User: What is the target, and where does the binder sit on it?

Reply: It is the minor tail protein of Corynebacterium virus Zion, possibly just one domain. The site spans several strands and neighbouring loops. All structures and binding outcomes here are computed predictions, not measurements.

User: The target sequence is: MKLTPLSSPLERHGTGSPEGKVTAPIGAVYTDSAATAGAIRWIKTSGTGSTGWQVEYGDTGIRSLPRPQIFSGGGFMLSRSGNYVHAIIHAATLASNLPAGQEFITLPPGFRTATAFRVQAQDAYLDVRSNGGIAQIATNLSAGKIVSFGAVYRTYDPWPTTLPGYPA

The starting 79-residue minibinder is: MSRSDRRGRRLLARIFREMLRVARREGLSRRSVRFVFIFMATHGRMKHPGGSPERLARLFRRHVRRRRARWIAAVRRAE

Predicted starting complex, target first:
């Protein structure tokens, strides 16, 4: 006889994140029926208490960020699906000089790279930092120079509690 | 190249042309449309990792048509 309970002991559900709220063993799953910040299905990956939940399935959707005022043009977009972030800076043209080492944007919580990396970004050589900061590091960049960057990277950030920017 | 790959590529090309026609009426540049198009196409692949190229392109077309105001605003922000 197959038993199909109305509520399985292995299946939990509610609204919002289970983190810090729902006690479960490793391997337990939880469904956020409100799809809060695009997070739908969580899995317990560590511990036996109420912490140690990670998003197994979720997607923030596309977030179109406001352009930092140091740029006169260009676009900033990002999204997160599971533990991966897709981020693009498109043709961001400097309106003023950018000193080497100065961060020109800080990526929002939930979208920061797990491992810092460096990348040539058209006129810029960028340091993409795990604290979310992005800086030009090779030389000072003059007004009129262009930053163009695209990456998909892993994040260890907790799932964002609020979505940045605007939907696209 | 698979049949799904060919159909998916053709559909993506039509979607890009459709977005360009809409954006031209809004005075928006081809460059900014391409940026938003590429990001949206890449996002679809990340969201549906098991999806065939043709299926992903059909989902993308649906989004472009149903969420016109959203992607136009994103193109405008990228100008």
């Amino acid at each position: 006889m197959k038993l199909t309970p109305l509520s399985s002991p292995l299946e939990r559900h509610g609204t919002g994140s289970p983190e810090g709220k729902v006690t479960a063993p490793i391997g337990a799953v939880y469904t956020d029926s409100a799809a809060t910040a695009g997070a739908i299905r969580w899995i317990k990956t560590s511990g036996t208490g109420s912490t140690g939940w990670q998003v197994e399935y979720g997607d923030t959707g596309i977030r179109s960020l406001p352009r930092p005022q140091i740029f006169s043009g260009g676009g900033f977009m990002l999204s997160r699906s599971g533990n991966y972030v897709h981020a693009i800076i498109h043709a961001a043209t400097l309106a003023s000089n950018l000193p080497a080492g100065q961060e020109f944007i800080t990526l929002p919580p939930g979208f920061r790279t797990a491992t810092a990396f460096r990348v040539q970004a058209q006129d810029a050589y960028l340091d993409v930092r795990s604290n979310g900061g992005i800086a030009q590091i090779a030389t000072n960049l003059s007004a009129g120079k262009i930053v163009s960057f695209g990456a998909v990277y892993r994040t260890y950030d907790p799932w964002p509690t609020t979505l940045p920017g605007y939907p696209a | 190249m698979s049949r799904s790959d060919r159909r998916g590529r053709r559909l993506l090309a039509r979607i890009f042309r459709e977005m360009l026609r809409v954006a031209r009426r809004e005075g928006l540049s081809r460059r900014s449309v391409r940026f938003v198009f590429i990001f949206m196409a890449t996002h679809g692949r990340m969201k549906h990792p098991g999806g065939s190229p043709e299926r992903l392109a059909r989902l993308f077309r649906r989004h472009v048509r149903r969420r016109r105001a959203r992607w136009i605003a994103a193109v405008r922000r990228a100008e």

How do they meet?

Reply: The binder's second helix lies against the strands, with F35 and F39 contacting target M77 and I88, while its H43 and K47 reach target D59. The fourth helix meets target S64, G74 and the stretch from Y166 to A168.

User: In the first round, does R31→S improve binding to the target?

Reply: Yes, predicted binding improves. In the binder's second helix, R31 only rests against target H90, whereas serine hydrogen-bonds to it. A short hydroxyl side chain probably suits that histidine better than a long, charged one. This design becomes the current lead.

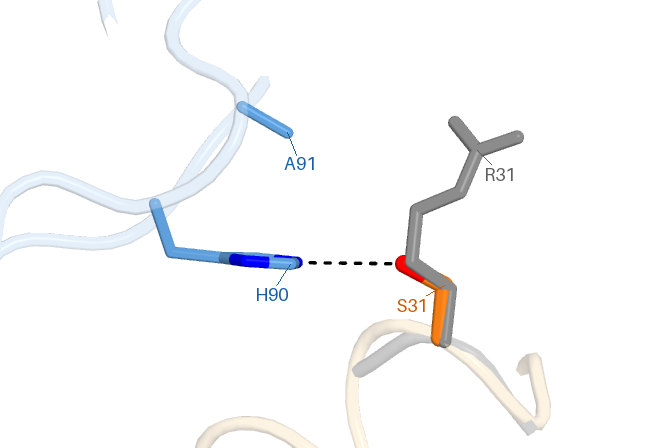
R31→S beside target H90 and A91, with the old side chain gray, the new one orange and target residues blue. Dashes in these pictures mark polar contacts in a single prediction; a bond that most other predictions lack is treated as absent in the text.

User: Give me a call on F39→M/R77→W: keep, cut, or indifferent?

Reply: Cut; predicted binding worsens sharply, and no reliable pose emerges. Binder F39 nestles among target I62, M77, H86 and I88, while binder R77 hydrogen-bonds to target S64 and the R67 backbone. Both sets of contacts are disturbed at once, so this round cannot separate their effects.

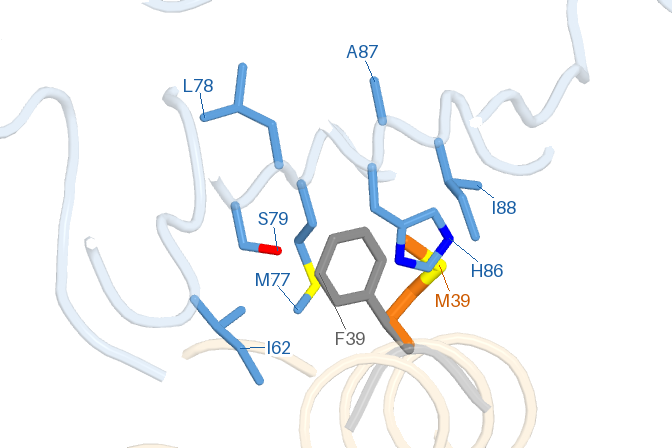
F39→M overlaid on the earlier pose, among target I62, M77, H86 and I88.

User: What is your best estimate: does S31→R/E79→S strengthen, weaken or preserve binding?

Reply: It weakens it greatly, by this estimate. The restored arginine only grazes target H90, losing the hydrogen bond. Binder residue 79, in the terminal loop, skims the target either way, and binder H43 trades packing on target D59 for target S79. Blaming arginine fits the first round, but E79→S may contribute.

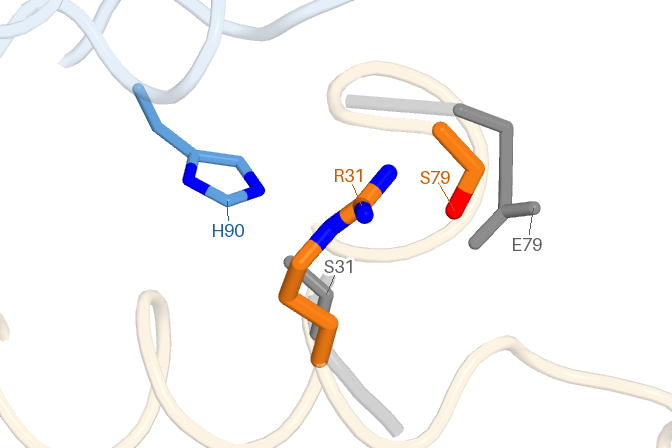
S31→R/E79→S, shown with target H90.

User: Say whether F39→R/E79→T raises binding.

Reply: It doesn't; predicted binding falls steeply, with no dependable placement. Arginine brings a charge where binder F39 meets largely nonpolar side chains. That seems likelier to matter than changing the peripheral binder E79, though the pair leaves it open.

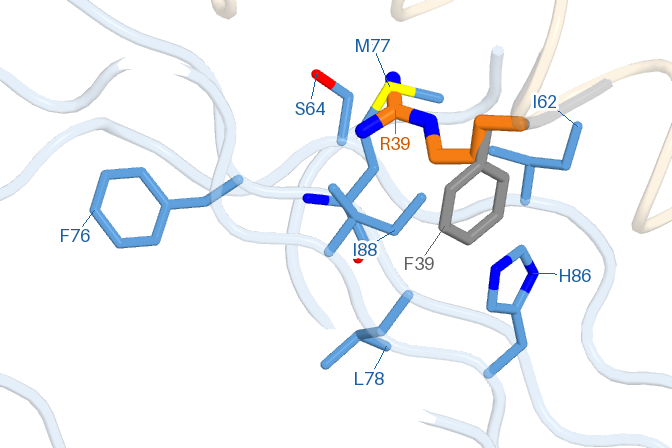
F39→R overlaid on the earlier pose, near target I62, M77, H86 and I88.

User: Does M40→R/E79→L improve binding?

Reply: No, it is predicted to make binding much worse, leaving the pose uncertain. Binder M40 lies against target I62, a poor partner for a charged group, while binder E79 only brushes target R67, G73 and G74. Neither edit is isolated.

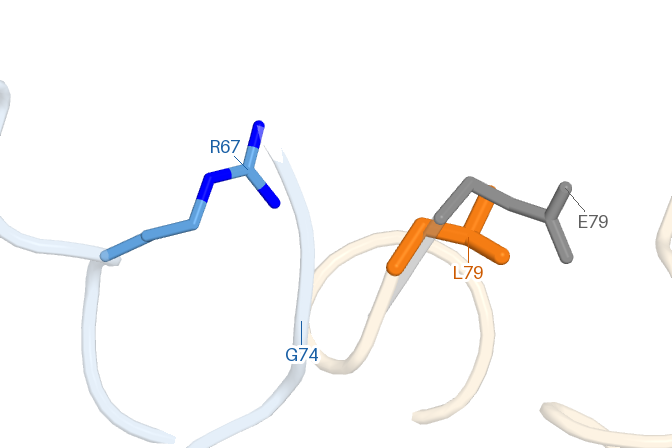
E79→L overlaid on the earlier pose, beside target R67 and G74.

User: And F39→M alone: keep, cut, or indifferent?

Reply: Cut; modelled binding drops heavily and the binder finds no clear position. So this edit is damaging even without R77→W. Methionine is hydrophobic too, which suggests that shape matters where the phenylalanine ring meets target M77 and I88.

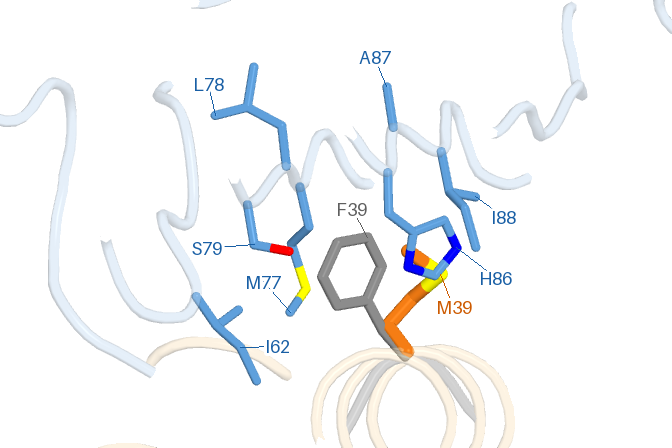
F39→M overlaid on the earlier pose, with target I62, M77, H86 and I88.

User: Would you estimate that M40→I/G51→A strengthens, weakens or preserves binding?

Reply: Strengthens, by this estimate. Isoleucine keeps the binder's contact with target I62, and binder F35 gains one with target F76. Binder residue 51, in a loop, has no lasting target contact before or after. A stiffer side chain or loop could help, but neither edit earns separate credit. Both enter the current lead.

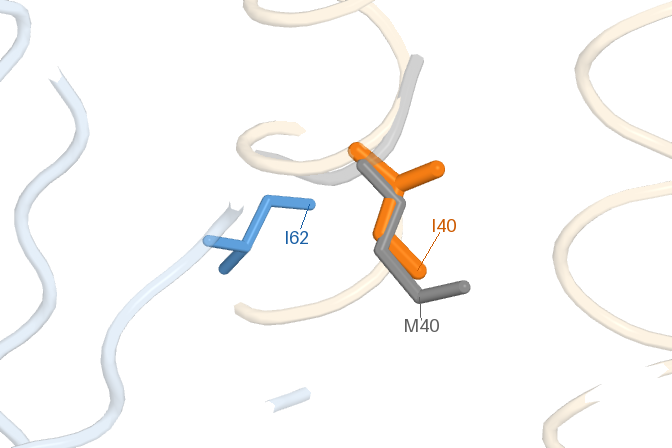
M40→I beside target I62.

User: Say whether A74→M raises binding.

Reply: It doesn't; it lowers predicted binding substantially, and the pose becomes unreliable. Binder A74, in the fourth helix, just brushes target S64 and A168. That light contact may conceal a gap too narrow for methionine.

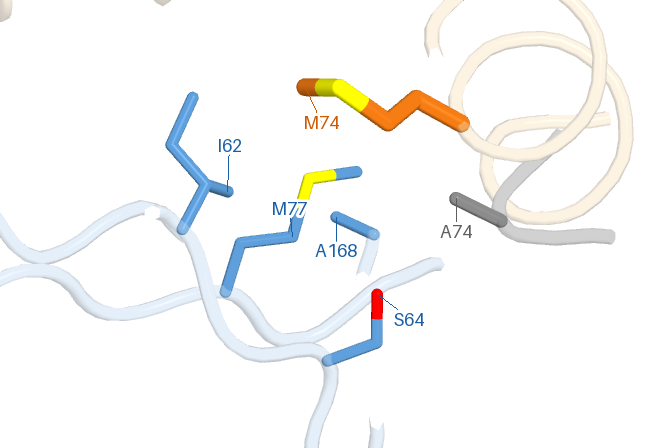
A74→M near target I62, S64, M77 and A168.

User: Does F35→L improve binding?

Reply: No, predicted binding is far worse, without a trustworthy pose. Binder F35 spreads across target G75, F76, M77, I88 and H90. Leucine is still nonpolar but probably cannot cover that surface as a flat ring does.

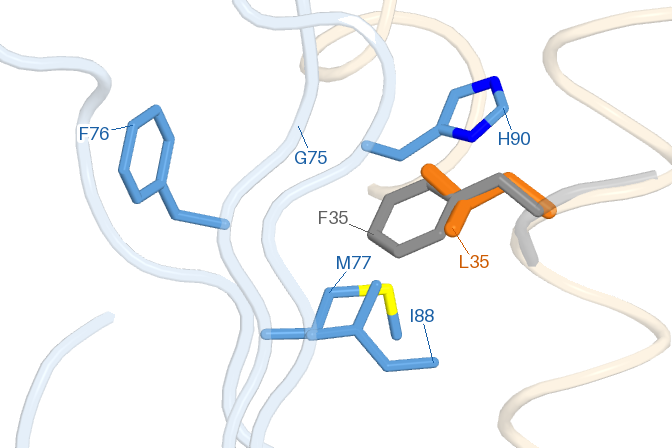
F35→L among target G75, F76, M77, I88 and H90.

User: What is your call on F35→T/F39→R?

Reply: Cut; computed binding worsens severely, with no convincing placement. The binder loses both rings that contact target M77 and I88, receiving a small polar group and a charge instead. Either change could be enough.

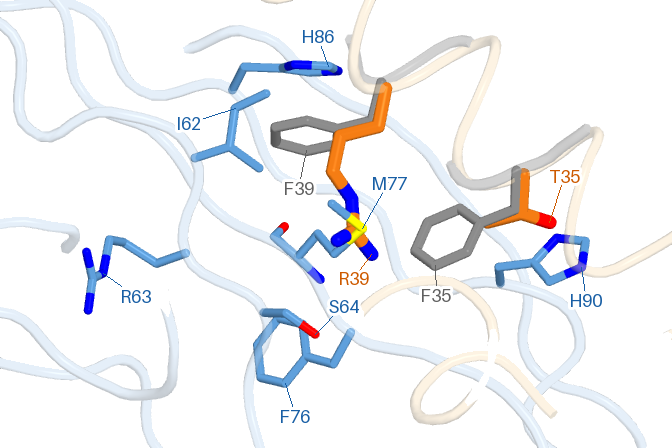
F35→T/F39→R overlaid on the earlier pose, near target I62, F76, M77, H86 and H90.

User: Does F39→R alone strengthen, weaken or preserve binding?

Reply: Weakens it greatly, by this estimate, and again no firm pose appears. Arginine needs no second edit to do harm. Its long, charged side chain presumably fits badly in the space binder F39 occupies by target I62, M77 and I88.

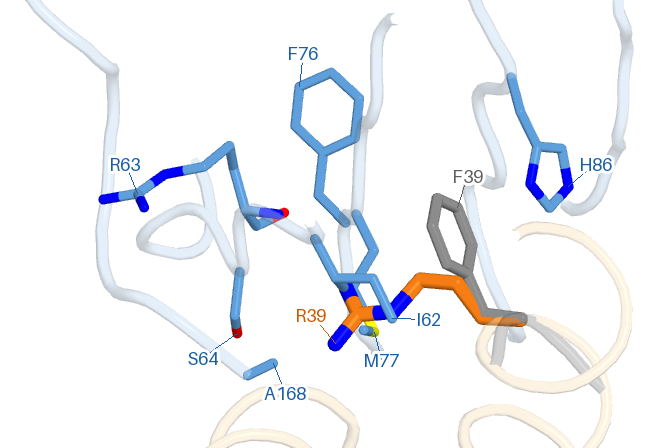
F39→R overlaid on the earlier pose, near target I62, S64, M77 and H86.

User: Say whether F39→W raises binding.

Reply: It doesn't; predicted binding drops sharply and the placement is doubtful. Tryptophan keeps the binder's aromatic character here, but its larger ring system may crowd the target strands carrying M77 and I88.

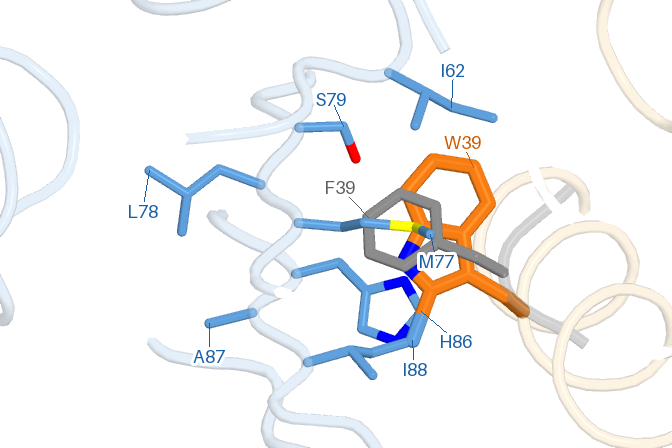
F39→W among target I62, M77, H86 and I88.

User: Does A78→M improve binding?

Reply: No, it makes predicted binding worse. This fourth-helix residue keeps its backbone hydrogen bond to target G74 and adds contacts with target G75, M77 and H90. However, binder S31 loses its hydrogen bond to H90, and binder F35 loses target G75 and F76. Methionine appears to displace more useful contacts.

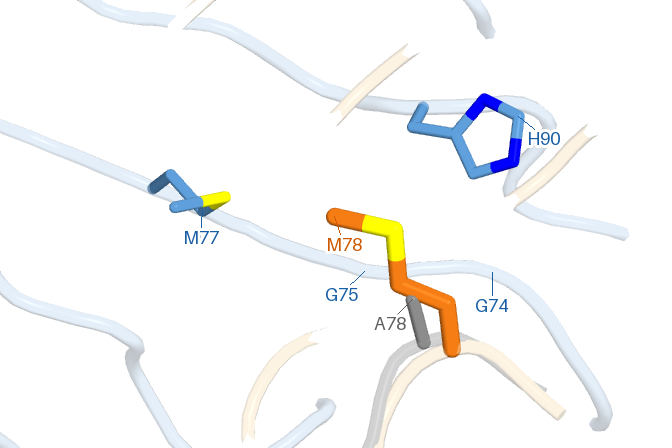
A78→M beside target G74, G75, M77 and H90.

User: Keep, cut, or indifferent on S32→N/H43→I?

Reply: Cut; expected binding is much poorer, with no settled pose. Binder S32 hardly reaches target H90, but binder H43 hydrogen-bonds to target D59, which an isoleucine side chain cannot do. That loss is a plausible cause, though it is not tested alone.

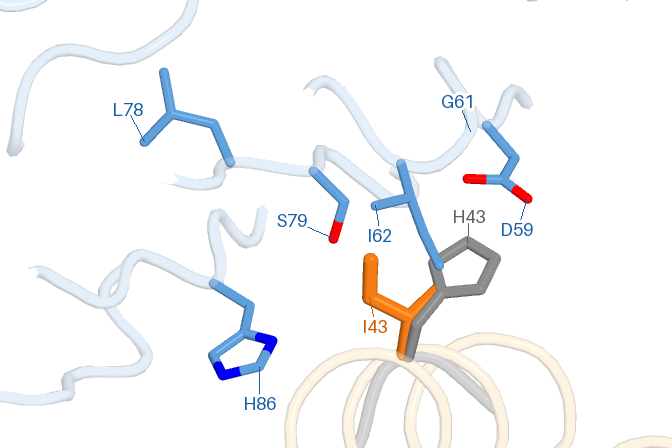
H43→I overlaid on the earlier pose, near target D59, G61, I62 and H86.

User: What is your estimate for S31→Y/A74→S?

Reply: It weakens binding markedly, by this estimate, and yields no credible pose. Binder S31 hydrogen-bonds to target H90, and tyrosine would hold its hydroxyl much farther out. Serine at binder position 74 adds polarity near target S64 and A168. Their shares of the loss are unknown.

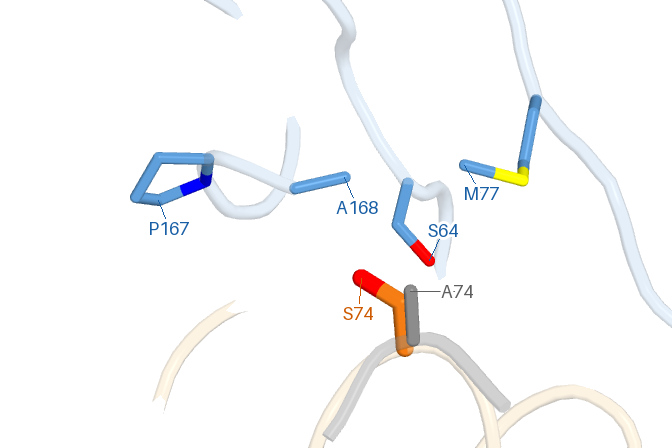
A74→S near target S64, M77, P167 and A168.

User: Say whether F39→A raises binding.

Reply: It does, and the predicted gain is large. Of the ring's broad contacts, alanine retains only target M77. Yet binder V36 now meets M77 too, binder I38 reaches target I88, and binder H43 reaches target G61, although binder R77 stops packing against target S64.

Removing bulk probably lets the helix settle closer. Phenylalanine may have been a tolerable fit in a tight space that methionine, arginine and tryptophan suit less well. F39→A joins the current lead.

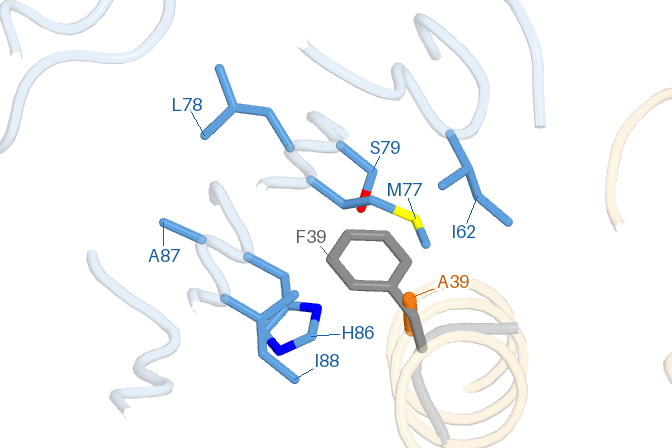
F39→A among target I62, M77, H86 and I88.

User: Does I38→W/T42→E improve binding?

Reply: No, modelled binding is far worse. Tryptophan keeps target I88 and adds target H86, which glutamate touches as threonine did. Meanwhile binder F35 loses target F76, binder A39 loses target M77, and binder M46 loses target V152. The larger side chains may prop the helix away, but neither can be singled out.

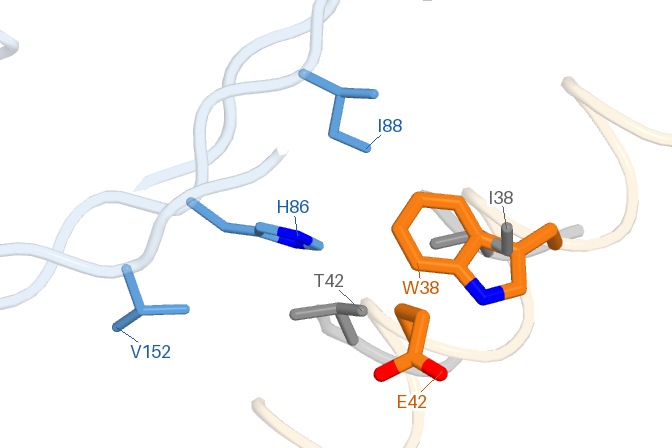
I38→W/T42→E beside target H86, I88 and V152.

User: What is your call on V36→E?

Reply: Cut; predicted binding falls a long way, with no reliable pose. Binder V36 rests on target M77, and glutamate likely pays a cost for placing its charge against that nonpolar side chain.

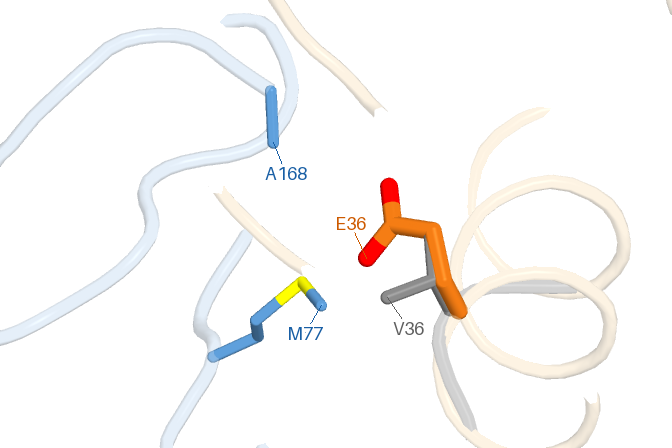
V36→E overlaid on the earlier pose, near target M77 and A168.

User: Which design comes out best overall?

Reply: The one carrying R31→S/F39→A/M40→I/G51→A. Its predicted binding is far better than the starting design's, and its interface is modelled with confidence.

Its sequence is: MSRSDRRGRRLLARIFREMLRVARREGLSRSSVRFVFIAIATHGRMKHPGASPERLARLFRRHVRRRRARWIAAVRRAE

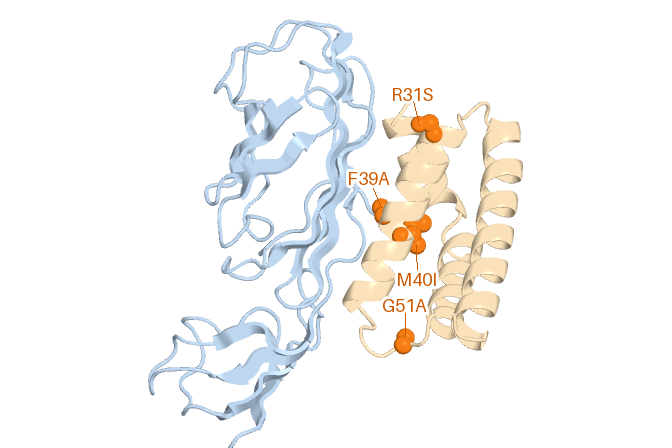
The whole final complex, with the target pale blue, the binder pale orange and side chains that differ from the start as orange spheres.

User: What does this target want from a binder?

Reply: The predictions favor a helix fitted closely against target M77, H86 and I88. On the binder, that means phenylalanine at 35, a small alanine at 39, and nonpolar V36, I38 and I40 around them, with T42 and M46 extending the contact along target H86.

Polar contacts flank this core: binder S31 bonds to target H90, and binder H43 and K47 engage target D59, the lysine through a salt bridge. Binder R77 bonds to target S64 and R67, and binder H63 and R70 meet the target around A168. Of these, only position 31 is tested alone.

The predictions disfavor charge at binder positions 36 and 39, methionine or tryptophan at 39, leucine at 35, and methionine in place of the alanines at 74 and 78. They favor side chains that leave room for their neighbours to reach the target, even when a bulkier one would touch more of it.